A minibinder for the flagellar protein FliJ

The binder covered a helical surface of the bacterial flagellar protein FliJ, where leucines, a valine and a tyrosine formed a nonpolar strip among arginines and other polar residues. All structures and binding outcomes described here were inferred by computation, and none was measured.

Target sequence: MSSTRFRLARLQALKTRLEERRRQELARELGEQRLRIQALEEARGHLEEAREQLGQELEQGLQVSRWSLLSGYLSRQESVLALRNRRLVELEPRLRVARERLLEALKERRVLDRLEENWQEDRALAEKRLEQGELDETGGRLWWRRKRATPGEDHEQR

Starting binder sequence: VSREEKKAHRGSLGYVKNLDNLDKLKKILAHPQDIYEEEEDPEKKDMSRDEIRAVKKRIRELEAQ

Folding the sequences together gives this model.
Amino acid sequence: MSSTRFRLARLQALKTRLEERRRQELARELGEQRLRIQALEEARGHLEEAREQLGQELEQGLQVSRWSLLSGYLSRQESVLALRNRRLVELEPRLRVARERLLEALKERRVLDRLEENWQEDRALAEKRLEQGELDETGGRLWWRRKRATPGEDHEQR
Amino acid sequence: VSREEKKAHRGSLGYVKNLDNLDKLKKILAHPQDIYEEEEDPEKKDMSRDEIRAVKKRIRELEAQ
């Protein structure tokens, strides 16, 4: 027989809050990933513009001394691109951990939700049986006779 | 920091010090500031800071003309 309340409701609430926290943690990491992708694309675009400028200056007769300075400048911009790529790659283990934690919390919450669904179904069925019994006790029908297929069926749960 | 990185740094400083295009300098300034904040190696942070300062100084020189 179902109780009037779901006995694991406090644990279910705890696991639901934990799942929400893990979702928020993952969302923050995904937001950070998006920002680092944008930064990488900006650095790539800037480097392409600088390389185009070098090409134009070479067509116009670039001086040797200016070539050395501009080459150093371009090398520094390539370092920027490498840094931003490294920062993006550094998120991979953080994202993996955040996804794993969310998956674990989701699995735990699903188990409790399924137990609650079963409890609710059992309670709804028990309510129907009470209504059906009340409706059937008119006009000399002996409602008590339907009750006793198995005497002593007053069972405890383990 | 490698010898090649130090050479690139010096080249970048020289390029900026001789650049006469104010619009290009302003574009460059936005980019190096981001790198200073992102860089964790102290020596590379110092290089980025020096590059930022050189750009700012060159902008001030051109605006004072």

The binder's first helix set Ala8, Ser12 and Tyr15 along the target from Leu69 to Arg76. Its second placed Ile28 on target Tyr73, His31 on target His46 and Ile35 on target Val80 and Leu83, and its third supplied Glu51 to target Arg76. Each mutant was made from, and compared with, the best design so far, called the template.

1. Valine in place of Gly11, with phenylalanine in place of Tyr15, gave a far poorer predicted binder. Tyr15 had rested on target Leu69, Leu70 and Tyr73, with Gly11 just grazing the same helix. The mutant could not be placed reliably, perhaps because the branched valine crowded that helix or because the tyrosine hydroxyl mattered.

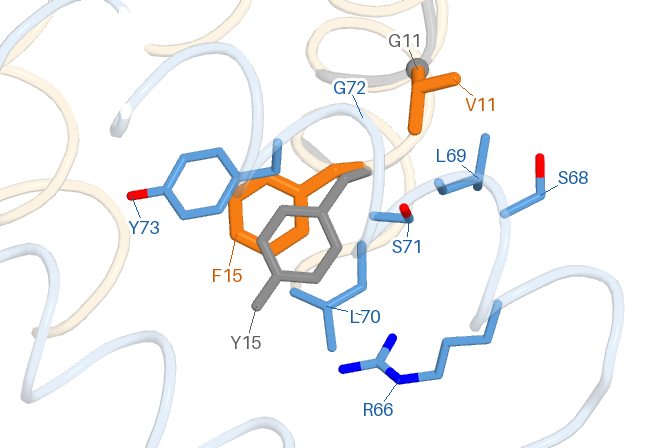
Valine in place of Gly11 and phenylalanine in place of Tyr15, with old side chains gray, new ones orange, and target residues, including Leu69 and Tyr73, blue. The close-ups each come from a single predicted structure, whose polar contacts are dashed; the text counts only contacts that most of the models share.

2. With glutamine in place of Ile28 and alanine in place of Glu51, the mutant was far inferior by the score. No dependable complex emerged. Glutamine put a polar amide where isoleucine had covered target Tyr73, and alanine could not reproduce the salt bridge to target Arg76; either could have been responsible.

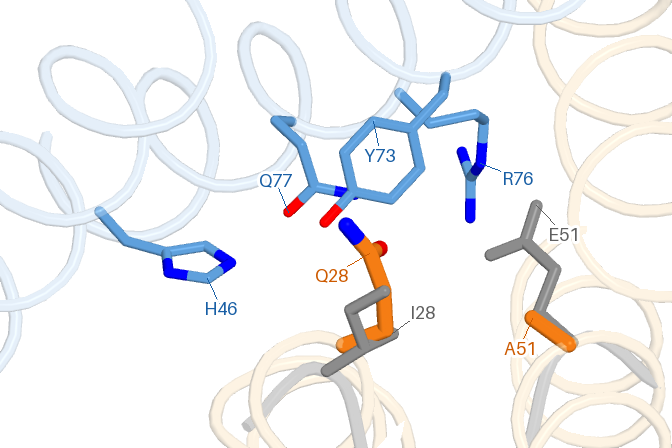
Glutamine in place of Ile28 and alanine in place of Glu51, with target Tyr73 and Arg76.

3. Glycine in place of Lys24 and tyrosine in place of Glu51 made binding less likely, by the model. Lys24, in the second helix, had only brushed target Gln53, but glycine can loosen a helix, and tyrosine offered target Arg76 no opposite charge. The binder's position became uncertain.

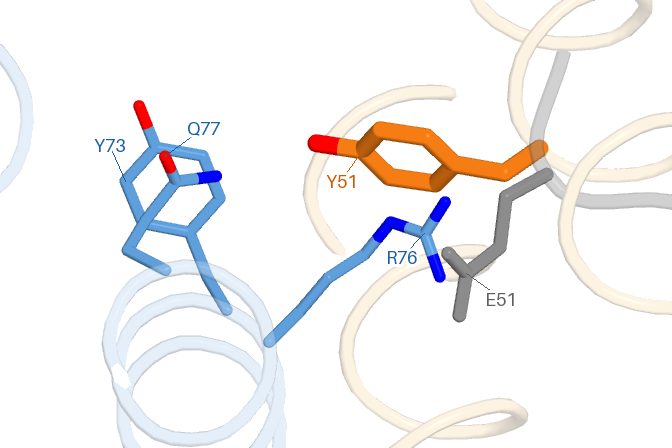
Tyrosine in place of Glu51, with target Tyr73, Arg76 and Gln77.

4. Threonine in place of Ala8 and asparagine in place of Ser12 left predicted affinity much lower. The small originals had fitted against target Gly72, Tyr73 and Arg76. Both replacements were larger and only modest helix formers, which may explain why no convincing binding mode was found.

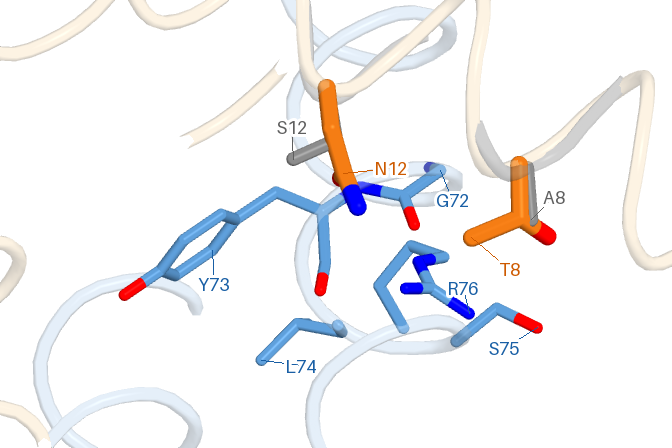
Threonine in place of Ala8 and asparagine in place of Ser12, with target Gly72 through Arg76.

5. The mutant with glycine in place of Ser12 and asparagine in place of Glu51 was inferior by the score. Both original side chains had touched target Arg76. Removing one and neutralizing the other plausibly undermined that site, although the complex was too uncertain to show it.

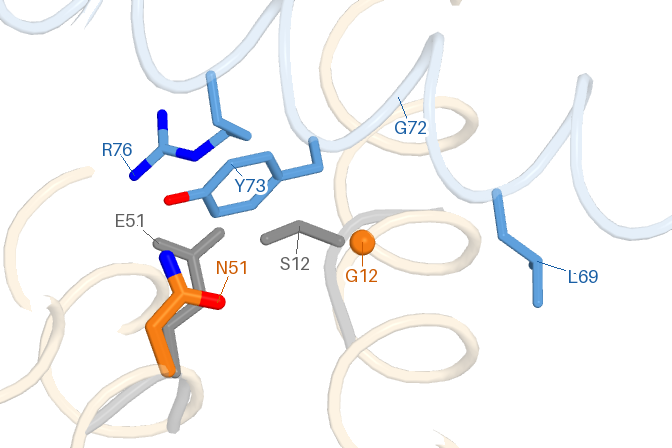
Glycine in place of Ser12 and asparagine in place of Glu51, with target Tyr73 and Arg76.

6. Methionine in place of His9, with valine in place of Ile35, gave a far better predicted binder, which became the template. Histidine had scarcely reached target Arg76, whereas the flexible methionine lay against it, a good match for an arginine's hydrocarbon stem. Valine kept target Val80 and left target Leu83 to binder Glu39, while binder Ala8 eased away from target Gly72 and Arg76. The two substitutions' contributions could not be separated.

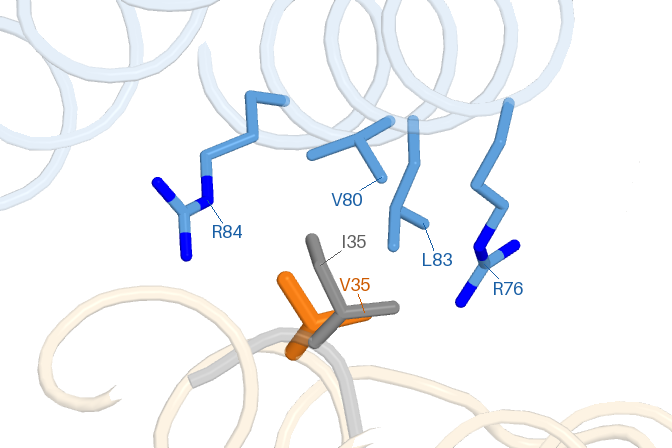
Valine in place of Ile35, with target Val80, Leu83 and Arg84.

7. With isoleucine in place of Val16 and tyrosine in place of Ile28, predicted affinity was higher, and both were kept. Position 16 made no lasting target contact in either form. Tyr28 retained target Tyr73, reached His46 and hydrogen-bonded to Gln77, suggesting that a ring with a polar tip suited this mixed patch. Meanwhile binder Lys24 lost a hydrogen bond to target Gln53, and binder His31 left target Ala43 and Val80.

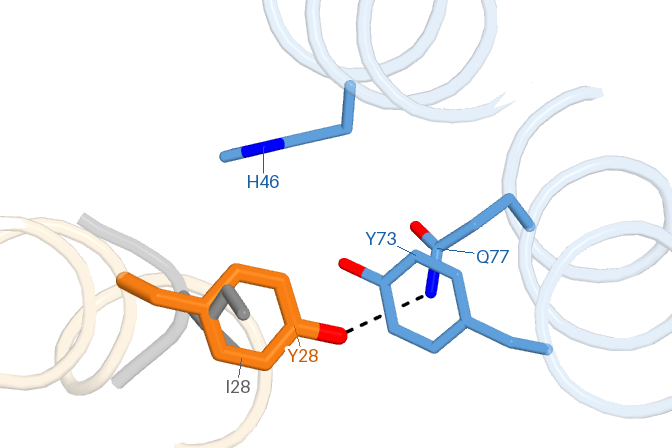
Tyrosine in place of Ile28, with target His46, Tyr73 and Gln77.

8. Serine in place of Gly14, glycine in place of Asn18 and aspartate in place of Glu51 made the mutant far less likely to bind, by the model. It had no reliable placement. The two first-helix residues had only skimmed target Leu69. Aspartate kept the charge but may have been too short for target Arg76, or the new glycine may have weakened its helix.

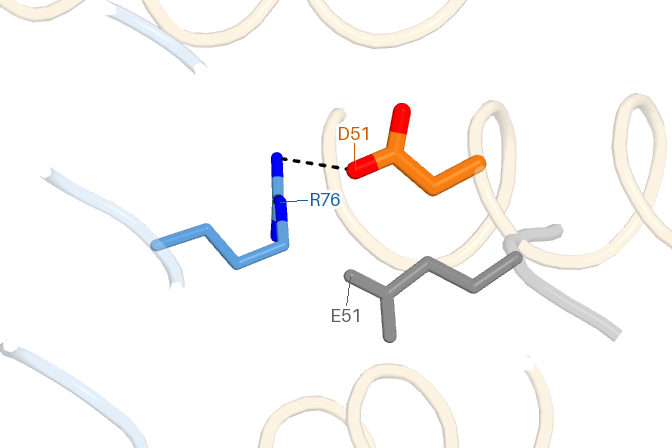
Aspartate in place of Glu51, with target Arg76.

9. A mutant carrying tryptophan in place of Tyr15 and glutamine in place of Tyr28 proved far inferior by the score. Tryptophan kept the tyrosine's partners and added target Gln53; glutamine hydrogen-bonded to target Tyr73 but gave up His46 and Gln77. The binder shifted, separating its Glu38 from target Arg87 and its Glu39 from target Leu83. The local gains apparently came at the expense of the overall fit.

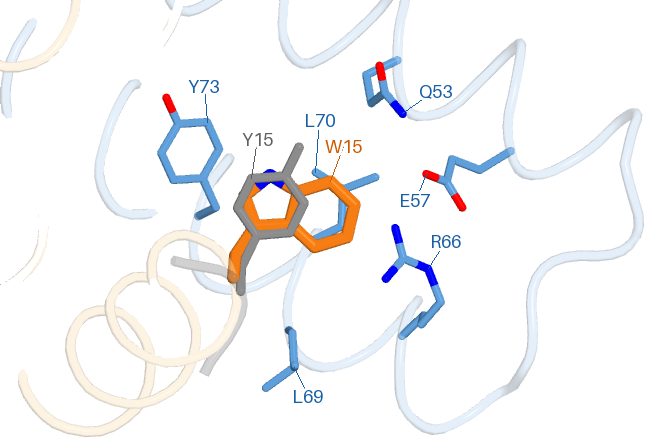
Tryptophan in place of Tyr15, with target Gln53, Arg66, Leu69, Leu70 and Tyr73.

10. Aspartate in place of Glu38 and glutamine in place of Glu51 lowered predicted affinity sharply. The glutamates had formed salt bridges with target Arg84 and Arg76, respectively. Shortening one and neutralizing the other may have disrupted both pairings, and the model settled on no clear complex.

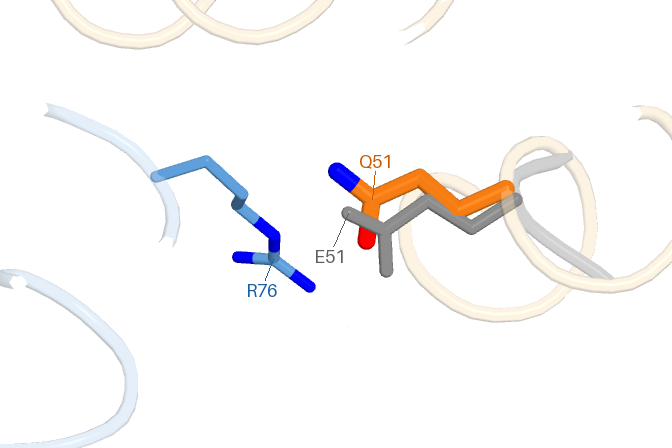
Glutamine in place of Glu51, with target Arg76.

11. With aspartate in place of Ser12 and methionine in place of Tyr28, the design was a much poorer predicted binder. Its orientation was unresolved. Burying a carboxylate against target Tyr73 could have been costly, and methionine lacked the hydroxyl for bonding to target Gln77.

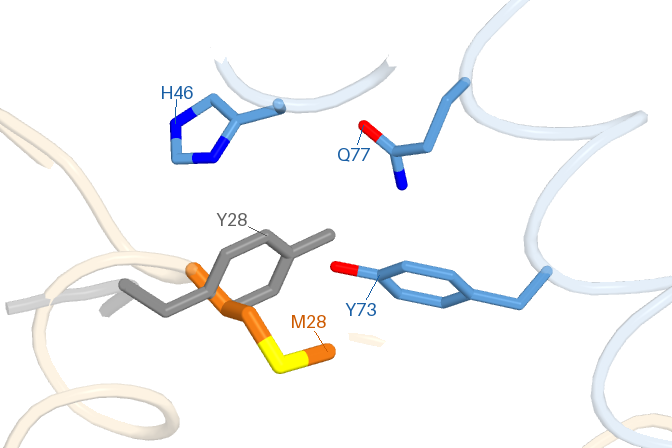
Methionine in place of Tyr28, with target His46, Tyr73 and Gln77.

12. Leucine in place of Tyr28 and glycine in place of Glu38 left predicted affinity about the same, and the template stood. Leucine kept only target His46, and glycine forfeited the salt bridge to target Arg84. However, binder Asp34 took over that arginine, and binder His31 traded target His46 and Gln77 for target Ala39 and a hydrogen bond to Glu42, possibly offsetting the losses.

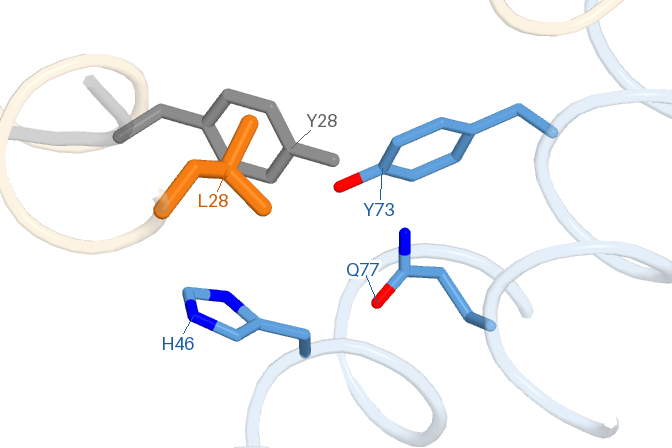
Leucine in place of Tyr28, with target His46, Tyr73 and Gln77.

13. Glutamine in place of Tyr28, leucine in place of Ser48 and arginine in place of Glu51 made binding far less likely, by the model. Ser48 and Glu51 had held target Arg76 from the third helix, by a hydrogen bond and a salt bridge. Their replacements offered it a hydrocarbon and a like charge, probably compounding the loss of the Tyr28 ring. No trustworthy arrangement was found.

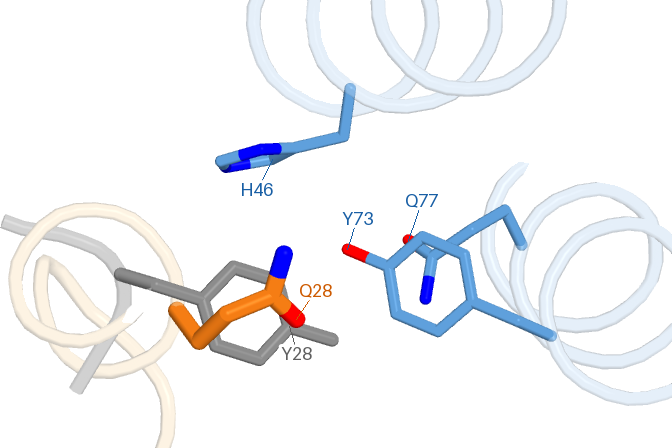
Glutamine in place of Tyr28, with target His46, Tyr73 and Gln77.

14. The mutant with arginine in place of Lys17, tyrosine in place of His31 and valine in place of Pro32 was superior by the score and became the template. His31 had touched target His46 and hydrogen-bonded to Gln77; the larger Tyr31 spread across target Glu42, Ala43, His46, Val80 and Arg84. Binder Asp34 escaped the like charge of target Glu42, although binder Tyr28 and Glu39 lost target His46 and Leu83, respectively. Positions 17 and 32 had no steady partners, but removing proline may have stabilized the second helix.

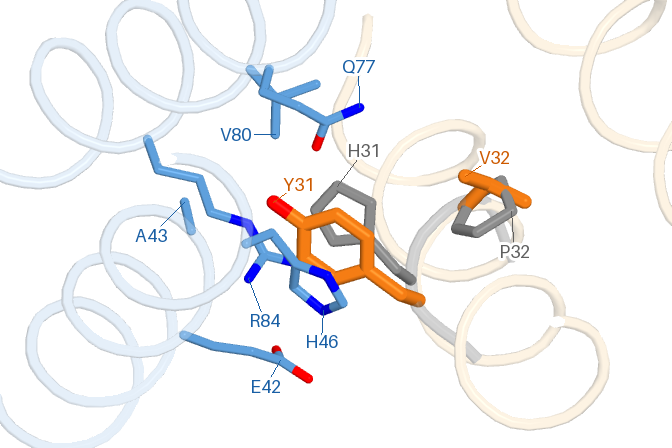
Tyrosine in place of His31 and valine in place of Pro32, with target Glu42, Ala43, His46, Val80 and Arg84.

15. Histidine in place of Ala8 and leucine in place of Ser12 gave a comparable predicted binder and were not retained. Histidine lay against target Gly72 and Ser75, and leucine kept the serine's partners, target Tyr73 and Arg76. Binder Tyr15 and Ser48 gained hydrogen bonds to target Gln53 and Arg76, but binder Met9 left that arginine, perhaps cancelling the benefit.

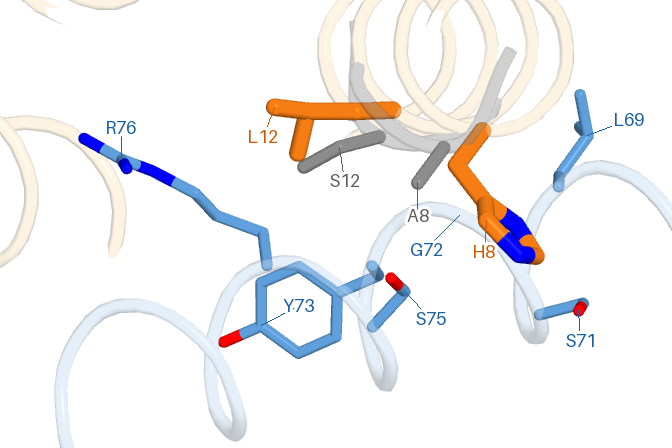
Histidine in place of Ala8 and leucine in place of Ser12, with target Gly72, Tyr73, Ser75 and Arg76.

16. With leucine in place of Tyr15 and glycine in place of Tyr31, predicted affinity was far lower. Leucine no longer reached target Arg66 or Leu70, and glycine all but vacated the patch around target Val80. Binder Ser12 also lost its packing, and Tyr28 its hydrogen bond. New contacts from binder Tyr28 and Asp34 to target arginines evidently could not compensate.

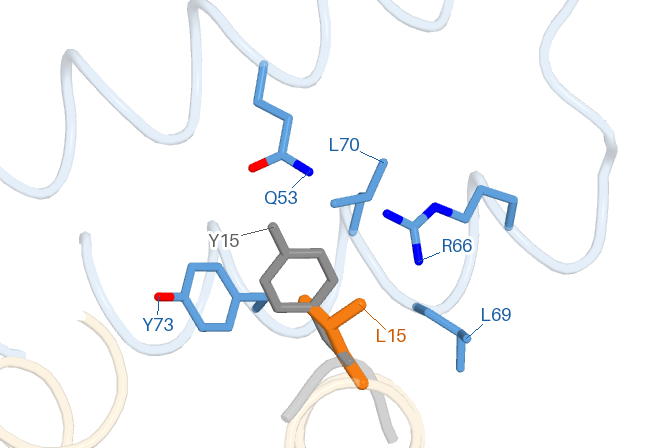
Leucine in place of Tyr15, with target Arg66, Leu69, Leu70 and Tyr73.

17. Isoleucine in place of Gly11 and serine in place of Tyr31 produced a poorer predicted binder. Isoleucine settled onto target Leu69 and Gly72, while binder Tyr15 lost target Arg66. Serine hydrogen-bonded to target Glu42, probably too little to replace the broad coverage of the ring.

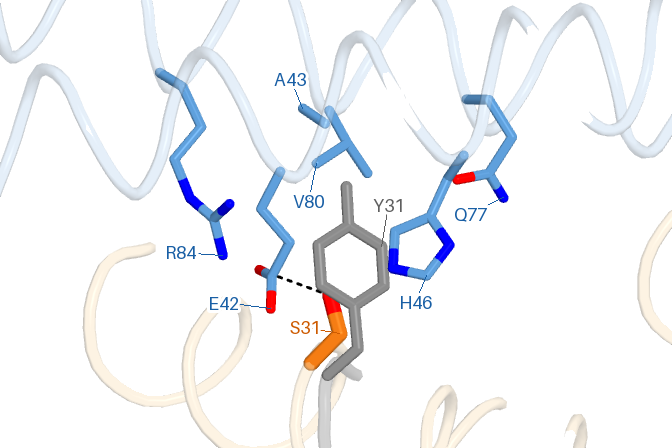
Serine in place of Tyr31, with target Glu42, His46, Val80 and Arg84.

18. Methionine in place of Ala8 and aspartate in place of Glu39 left the mutant about as likely to bind, by the model, and neither was kept. Both positions gained contact, Met8 with target Ser75 and Arg76, and the loop residue Asp39 with target Leu83. Binder Met9, however, lost target Arg76, and binder Asp34 approached the like-charged target Glu42, so the changes may have balanced.

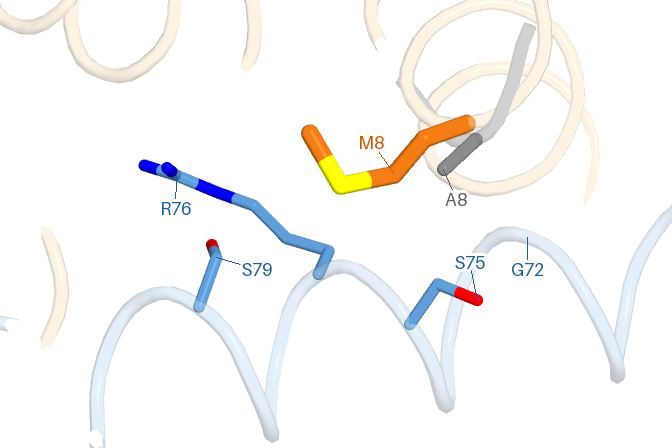
Methionine in place of Ala8, with target Gly72, Ser75 and Arg76.

The best design was mutant 14, which carried Met9, Ile16, Arg17, Tyr28, Tyr31, Val32 and Val35. It was a far better predicted binder than the starting design, with a confidently modelled interface.

Final binder sequence: VSREEKKAMRGSLGYIRNLDNLDKLKKYLAYVQDVYEEEEDPEKKDMSRDEIRAVKKRIRELEAQ

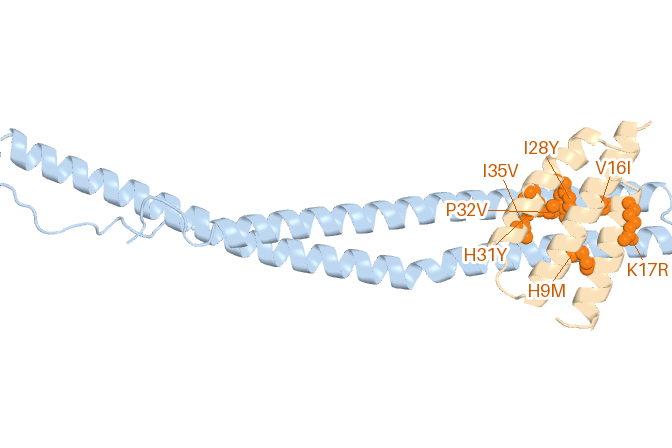
The final complex, with the target pale blue, the binder pale orange and side chains that differ from the start as orange spheres.

The predictions favored three binder tyrosines along this surface: Tyr15 over target Leu69, Leu70 and Tyr73, Tyr28 at target Tyr73 and Gln77, and Tyr31 spanning target His46 and Val80, with binder Val35 alongside. They also favored surrounding target Arg76 with binder Met9, Ser12 and Glu51. Every mutant lacking that glutamate fared worse, suggesting a need for both its charge and its length. An acidic partner for target Arg84 seemed useful, though binder Asp34 could apparently stand in for Glu38.

Disfavored designs had glutamine at binder position 28, very small residues at 31, replacements for Tyr15, branched residues at 11, or asparagine, aspartate or glycine at 12. Extra bulk at position 8 brought no predicted gain. Because no substitution was tried alone, each of these preferences remained an inference from combined changes.